The target is MarR, the multiple antibiotic resistance protein from Burkholderiaceae.

Target sequence: MDKTYENRIGYLIADVARLNGRLFDRRAKRIGLTRAQSRVLAYLTWKGEMNQARLAEWLEITPISLTRLLDRMESYGWIERIANDDDRRAFVIRLTDKSREIFPQMLEVGDTVADDGLRGFTPDERDTLVRLLGRVRHNLIDCGGE

Starting binder sequence: MTEREKMYKKLKRIISENVPNEENRKYLLSLAEKYAKDDKKLRYLYEFSAHMAGEGSKFFGFF

This is the structural model for those sequences.
């Protein structure tokens, strides 16, 4: 068997990620969120409030990109920035009640995108795909210290 | 035990073991309880929680 499909896996992962992100972004517009804003809400909900530097690390974006994103999110009432009395460079980013109210709808949007991407899959195929992609993710995380 | 009941039990364990902030943990557990008998909404929350708990250090999923 030719191993050319192994060379394709990186391209396929990138394409799937791009296409899922675009569809999510298009659908999330209806509930007033972008994909980038949804990622902020997801991390703050799971990890808890944190300073801007930590949030940029989790999101894997530049500090400037995060500042612009948070400016917009604050203006729409999704988050608040709390100045740290001990270190004015270290704003703490906190969710608002508006964010907690929208969070279930945000998850639903993501689930509709996933369901469409997996249309026609059997339950066993879905479980297998998730498990195999999880193995790829684990291997790549292990390389993350490079 | 039904698949939904298994999922609900596993979801509570995932949240309890992996969400460090007490306020957020209580919020997510209350949401799980609210959805305990709603197959679709429980699945939304379960899939999110399983993903976030399965991340070693970073999230780069579909959001």

All structures and binding changes here are computational predictions, unconfirmed by measurement.

Binder M52, in helix 3, rests against target Y43 and W46, while the backbone of loop residue G54 hydrogen-bonds to target R137. Is predicted binding gained or reduced with M52V/G54W?

Reduced, so the starting binder remains the parent sequence. V52 reaches only W46, and W54 lies against R137 without the hydrogen bond. Either loss could matter, and this design cannot separate them.

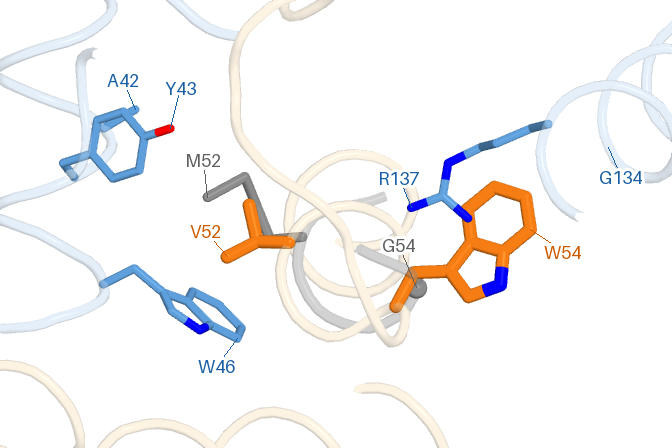
M52V/G54W with target Y43, W46 and R137; old side chains are gray, new ones orange and target residues blue. Only one of the repeated predictions is pictured each time, with dashes for its possible hydrogen bonds; the description keeps to bonds found in a majority of the models.

Binder N18, in helix 1, touches target W46, and E23, in helix 2, forms a salt bridge with target R100. Is N18Y/E23W predicted to improve on the parent sequence?

No, it is a step backward and is dropped. Both aromatic rings touch the same partners, but the salt bridge disappears, as does binder N24's hydrogen bond to R100. Added bulk may be a poor exchange for these polar interactions.

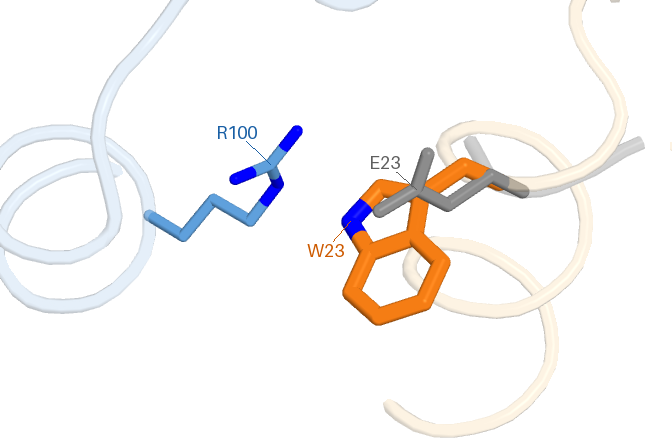
E23W with target R100.

In binder helix 2, L28 nestles against target T45, W46 and F103, and L31 against target F103 and P104. With L28R/L31V, would the modelled complex be more or less stable?

Much less stable, and the parent sequence stays. R28 retains only T45, V31 has no lasting contact, and the binder shifts, taking helix 1 off W46. A charge in this largely nonpolar patch and a shorter neighbor could both contribute.

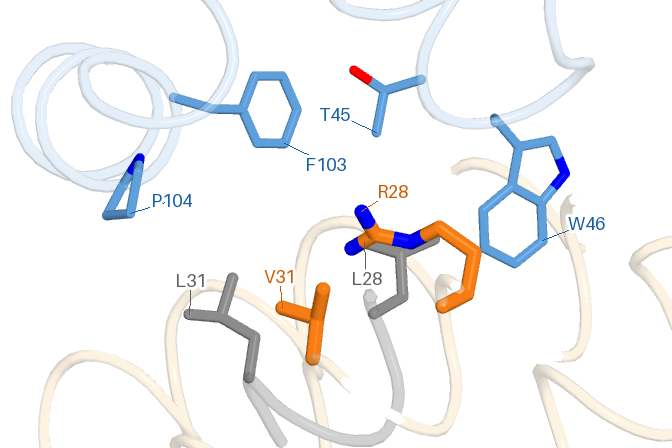
L28R/L31V with target T45, W46, F103 and P104.

Binder S57, in the tail after helix 3, has no consistent partner on the target. Does S57Y impair predicted binding?

No, it improves it, and this design becomes the parent sequence. Y57 lies against target V130 and R137 and hydrogen-bonds to R137. The binder also repositions, and its K58 gains a salt bridge with target D111. Tyrosine probably supplies an anchor that serine is too short to provide.

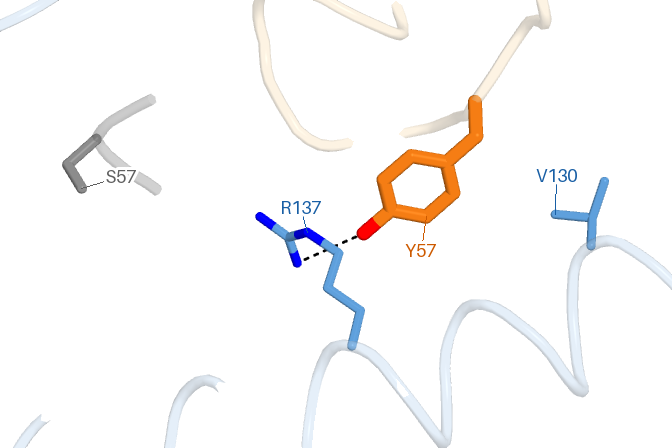
S57Y with target V130 and R137, the old binder overlaid on the new pose.

The binder's terminal F63 now touches target Y43 and hydrogen-bonds through its backbone to target R35. After F63L, how well is the binder predicted to bind?

About as well as before, so the parent sequence is unchanged. L63 only grazes target R35, R39, A42 and Y43, suggesting that the terminal ring contributes little in this pose.

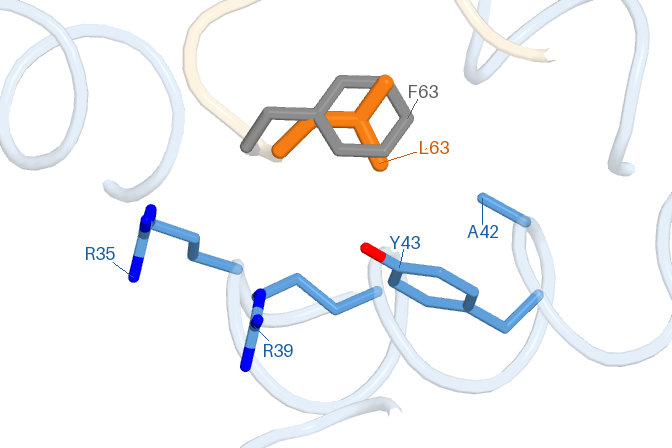
F63L with target R35, R39, A42 and Y43.

Binder L28 sits against target T45 and W46 in the parent sequence. What is the expected effect of L28A on binding?

It is expected to diminish binding greatly and is discarded. A28 makes no sustained contact, the binder moves, and its K58 loses the salt bridge to target D111. Since no charge is introduced, losing leucine's nonpolar bulk appears sufficient to unsettle the interface.

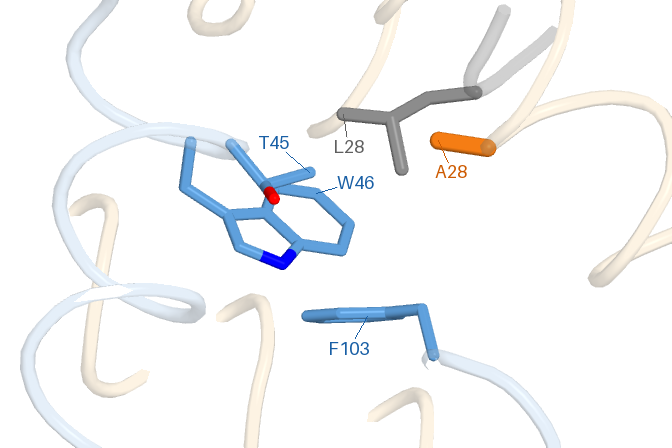
L28A with target T45, W46 and F103.

Binder Y44, in helix 3, lies across target L107, E108 and D111. Is predicted binding gained or reduced with Y44N?

Neither; it is about the same, and the substitution is not kept. N44 still touches L107 and D111 and hydrogen-bonds to the L107 backbone, while binder R43 loses its salt bridge to D111. Gains and losses may cancel, and the ring seems dispensable.

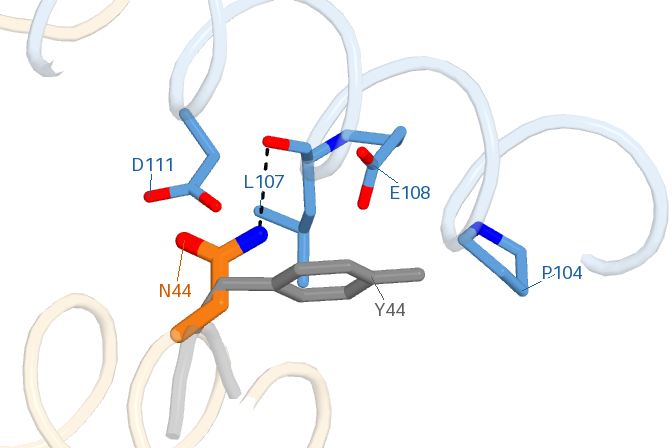
Y44N with target L107, E108 and D111.

Binder M52 contacts the rings of target Y43 and W46. Is the M52L design predicted to be an improvement on the parent sequence?

No, it is roughly equal, and methionine stays. L52 reaches both rings, whereas valine in the earlier design reaches only W46. A nonpolar side chain of sufficient length is probably what this site needs.

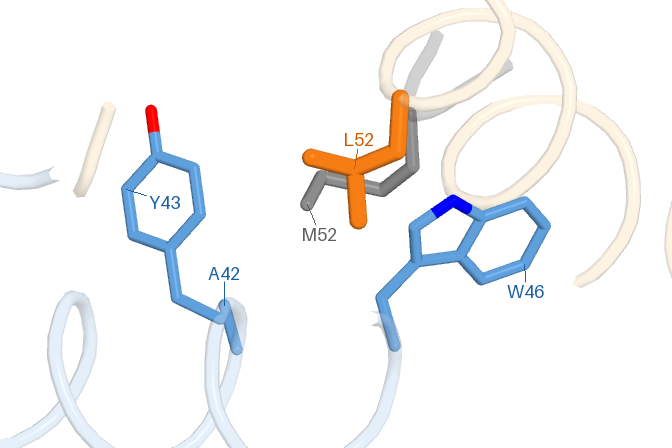
M52L with target A42, Y43 and W46.

In the binder's tail, F62 is tucked among target F24, R35, S38, M106 and L107. If F62Y went into the binder, would the modelled complex be more or less stable?

Less stable, so F62 is retained. Y62 merely brushes R35, the pose changes, and binder F63 takes over the contacts with F24 and S38. This partly nonpolar pocket may lack room or a hydrogen-bond partner for the added hydroxyl.

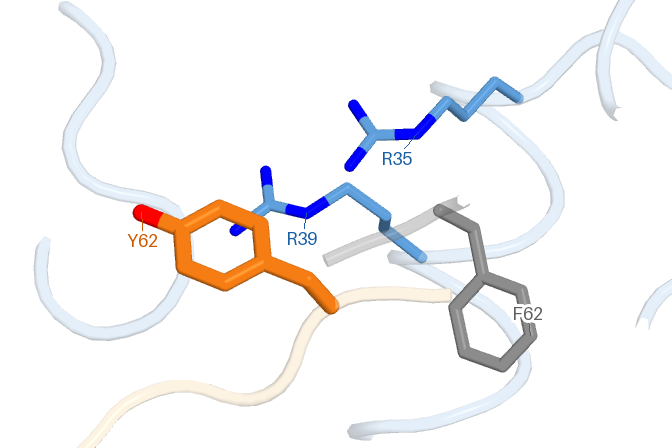
F62Y with target R35 and R39, the old binder overlaid on the new pose.

Binder E23 pairs with the opposite charge of target R100, while binder F62 fills the pocket by target F24 and M106. Does E23R/F62V impair predicted binding?

Yes, and neither substitution is kept. R23 puts a positive charge beside R100, and V62 leaves the pocket, only skimming target N20. Repulsion and lost burial are both plausible causes, but their shares are unknown.

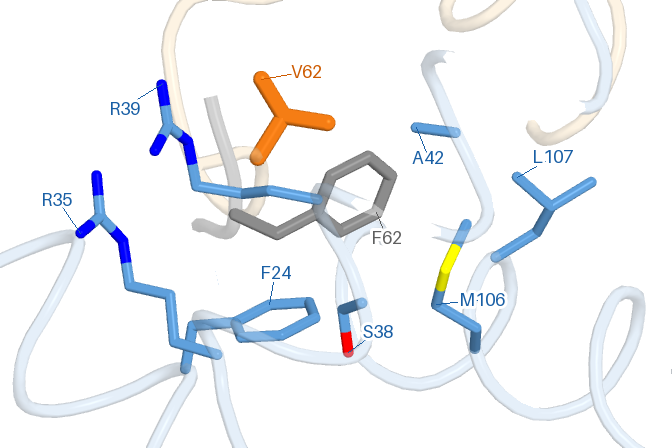
F62V with target F24, R35, S38, M106 and L107.

Binder Y44 still covers target L107, E108 and D111. After Y44V, how well is the binder predicted to bind?

Better than before, and this design becomes the parent sequence. V44 touches L107 and D111 and adds no new partner, so the contacts do not explain the gain. A compact, branched side chain may simply fit more comfortably.

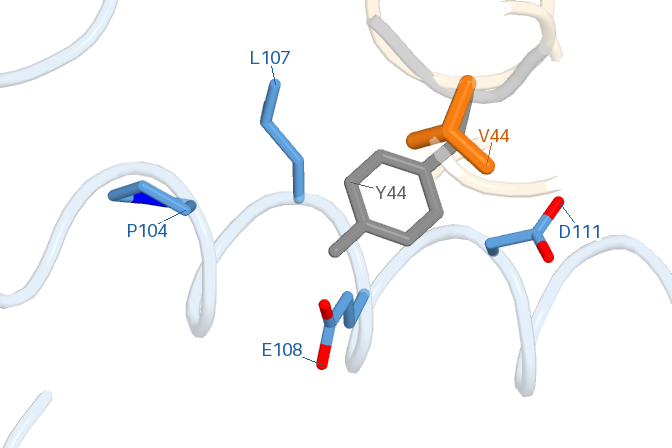
Y44V with target L107, E108 and D111.

Binder V44 meets target L107 and D111, and the backbone of binder F63 hydrogen-bonds to target R35. What effect is V44I/F63L expected to have on binding?

It is expected to enhance binding, and both substitutions enter the parent sequence. I44 extends to target E108 while keeping valine's branched shape; L63 makes only glancing contacts. F63L alone is neutral in an earlier parent sequence, which points to isoleucine as the likelier contributor, although V44I is not tested alone.

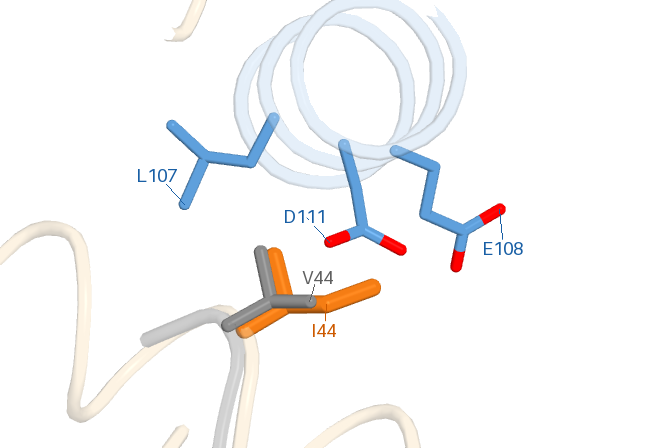
V44I with target L107, E108 and D111.

Binder F48, in helix 3, is surrounded by target A42, W46, F103 and L107. Is computed binding gained or reduced with F48Y?

Reduced, so F48 stays. Y48 keeps those neighbors and adds hydrogen bonds to the A42 and W46 backbones, but contacts elsewhere lapse, including binder F59 with target V16. The new bonds may not repay the cost of burying a hydroxyl in a nonpolar site.

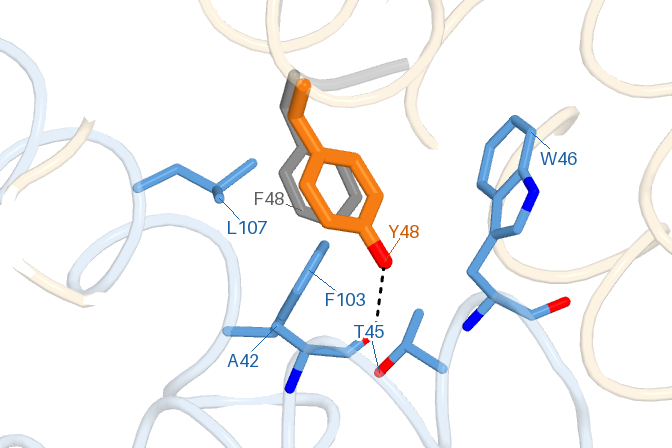
F48Y with target A42, W46, F103 and L107.

In the binder's tail, F60 lies over target G110 and D111. Is F60V predicted to improve on the parent sequence?

No, it is a step backward and is set aside. V60 finds no regular partner, and binder K58 loses its salt bridge to D111. Glycine leaves an open patch on the target helix, which a ring can probably cover better than a short valine.

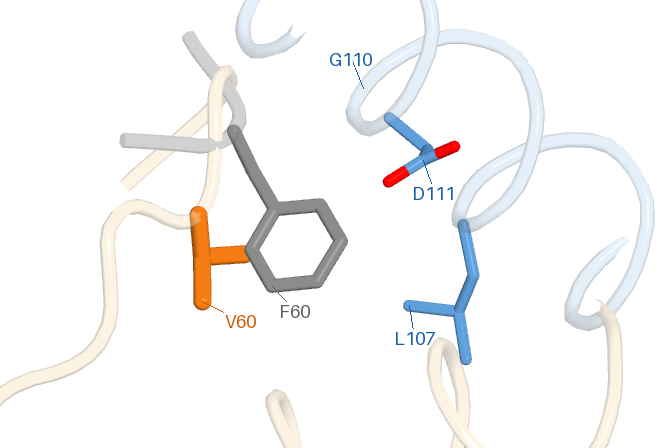
F60V with target L107, G110 and D111.

Binder Y57 leans on target V130 and R137, with a hydrogen bond to the latter. Would Y57D make the modelled complex more or less stable?

Less stable, and tyrosine is kept. Although aspartate could in principle pair with R137, the binder shifts and D57 only brushes target W58. As with serine, the side chain probably lacks the reach and surface to hold this site.

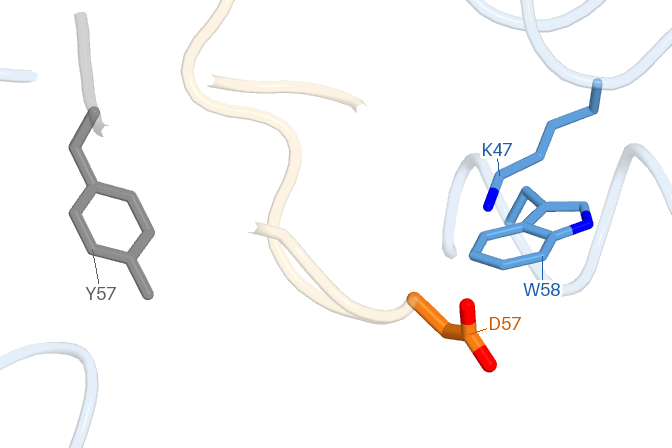
Y57D with target K47 and W58, the old binder overlaid on the new pose.

The ring of binder F60 covers target G110 and D111. Does F60Y impair predicted binding?

No, it is left about intact, and the parent sequence stands. Y60 still covers G110, though it no longer touches D111. Taken with F60V, this suggests that the ring matters here and a hydroxyl is tolerated.

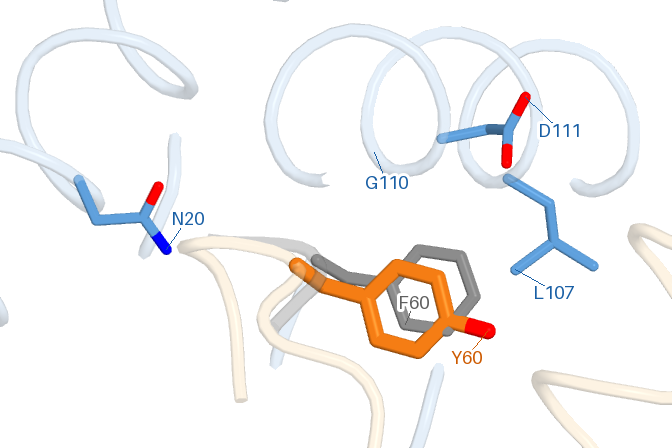
F60Y with target N20, L107, G110 and D111.

Binder A53, in helix 3, lightly touches target W46. In the tail, F59 contacts target V16, A17 and N20 and hydrogen-bonds to N20 through its own backbone. After A53V/F59Q, how well is the binder predicted to bind?

Less well than before, so the design is dropped. V53 makes fuller contact with W46, but Q59 has no stable partner. Losing the aromatic anchor may outweigh any benefit from valine, though neither substitution is isolated.

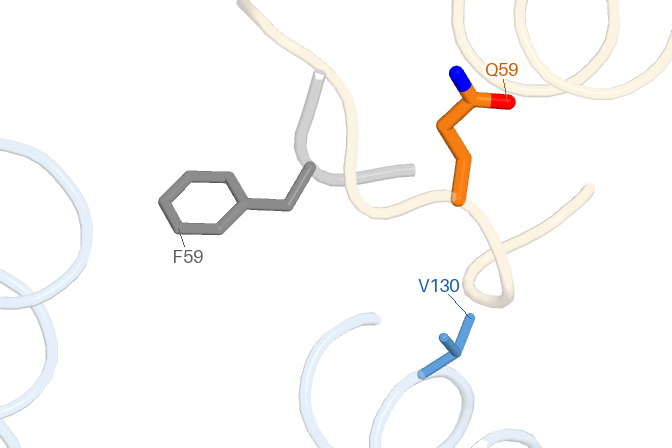
F59Q with target V130, the old binder overlaid on the new pose.

Binder Y27, in helix 2, lies against target R100 and F103 and hydrogen-bonds to the R100 backbone. What is the expected effect of Y27L?

It is expected to diminish binding and is not carried forward. L27 still touches R100 but loses both F103 and the hydrogen bond. The site seems to suit tyrosine's combination of a broad ring and a polar tip.

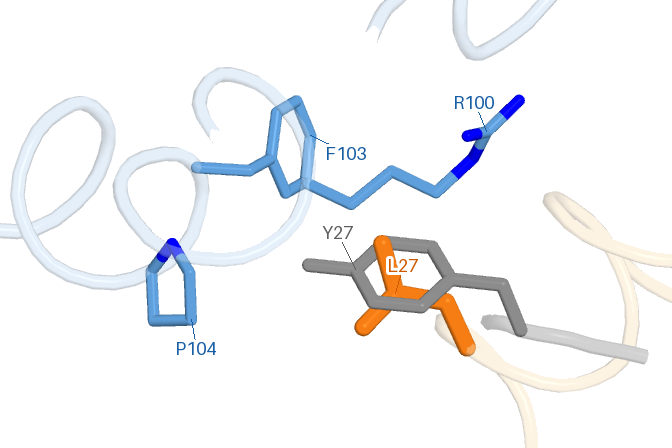
Y27L with target R100, F103 and P104.

Binder I44 touches target L107, E108 and D111, while binder Y57 touches target V130 and hydrogen-bonds to target R137. Is predicted binding gained or reduced with I44F/Y57F?

Reduced, leaving the parent sequence in place. F44 keeps the same partners, F57 keeps V130 but loses R137, and binder F48 comes off target W46. The missing hydroxyl at 57, the return of a bulky ring at 44, or both could be responsible.

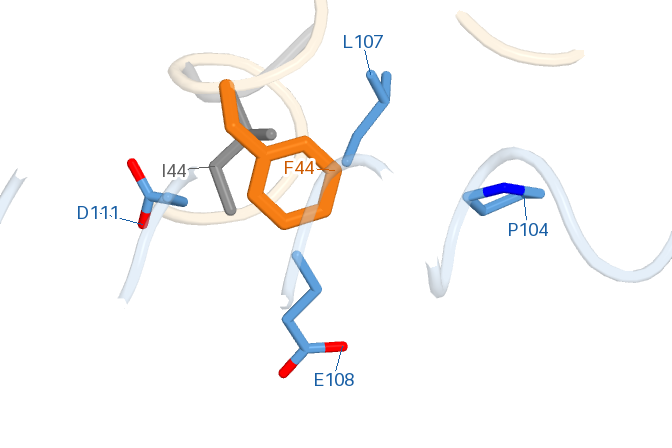
I44F with target L107, E108 and D111.

The best design overall carries Y44I/S57Y/F63L relative to the start. It is predicted to bind far better than the starting binder, and its interface is modelled with confidence.

Final binder sequence: MTEREKMYKKLKRIISENVPNEENRKYLLSLAEKYAKDDKKLRILYEFSAHMAGEGYKFFGFL

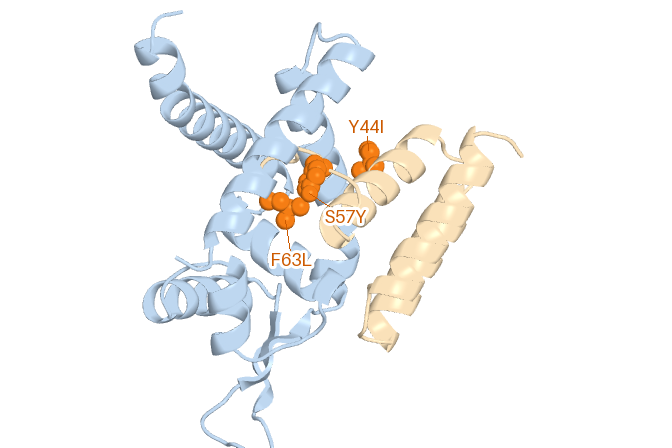
The final complex, with the target pale blue, the binder pale orange and the side chains changed by Y44I/S57Y/F63L as orange spheres.

Against MarR, the predictions favor a nonpolar core around target W46, built from leucine at binder position 28, phenylalanine at 48 and methionine or leucine at 52. Beside it, binder E23, N24 and Y27 offer target R100 an opposite charge and hydrogen bonds. At binder position 44, facing target L107, they favor a branched aliphatic side chain, valine or probably better still isoleucine.

In the binder's tail, the predictions favor aromatic anchors: tyrosine at 57 for target V130 and R137, phenylalanine or tyrosine at 60 over target G110, and phenylalanine at 62 in the pocket by target F24. Binder F59 is probably worth keeping too, while position 63 accepts phenylalanine or leucine. They disfavor small side chains at binder positions 28, 57 and 60, leucine at 27, and added hydroxyls at 48 and 62. Arginine at 23 or 28 also looks best avoided, although that evidence comes only from paired substitutions.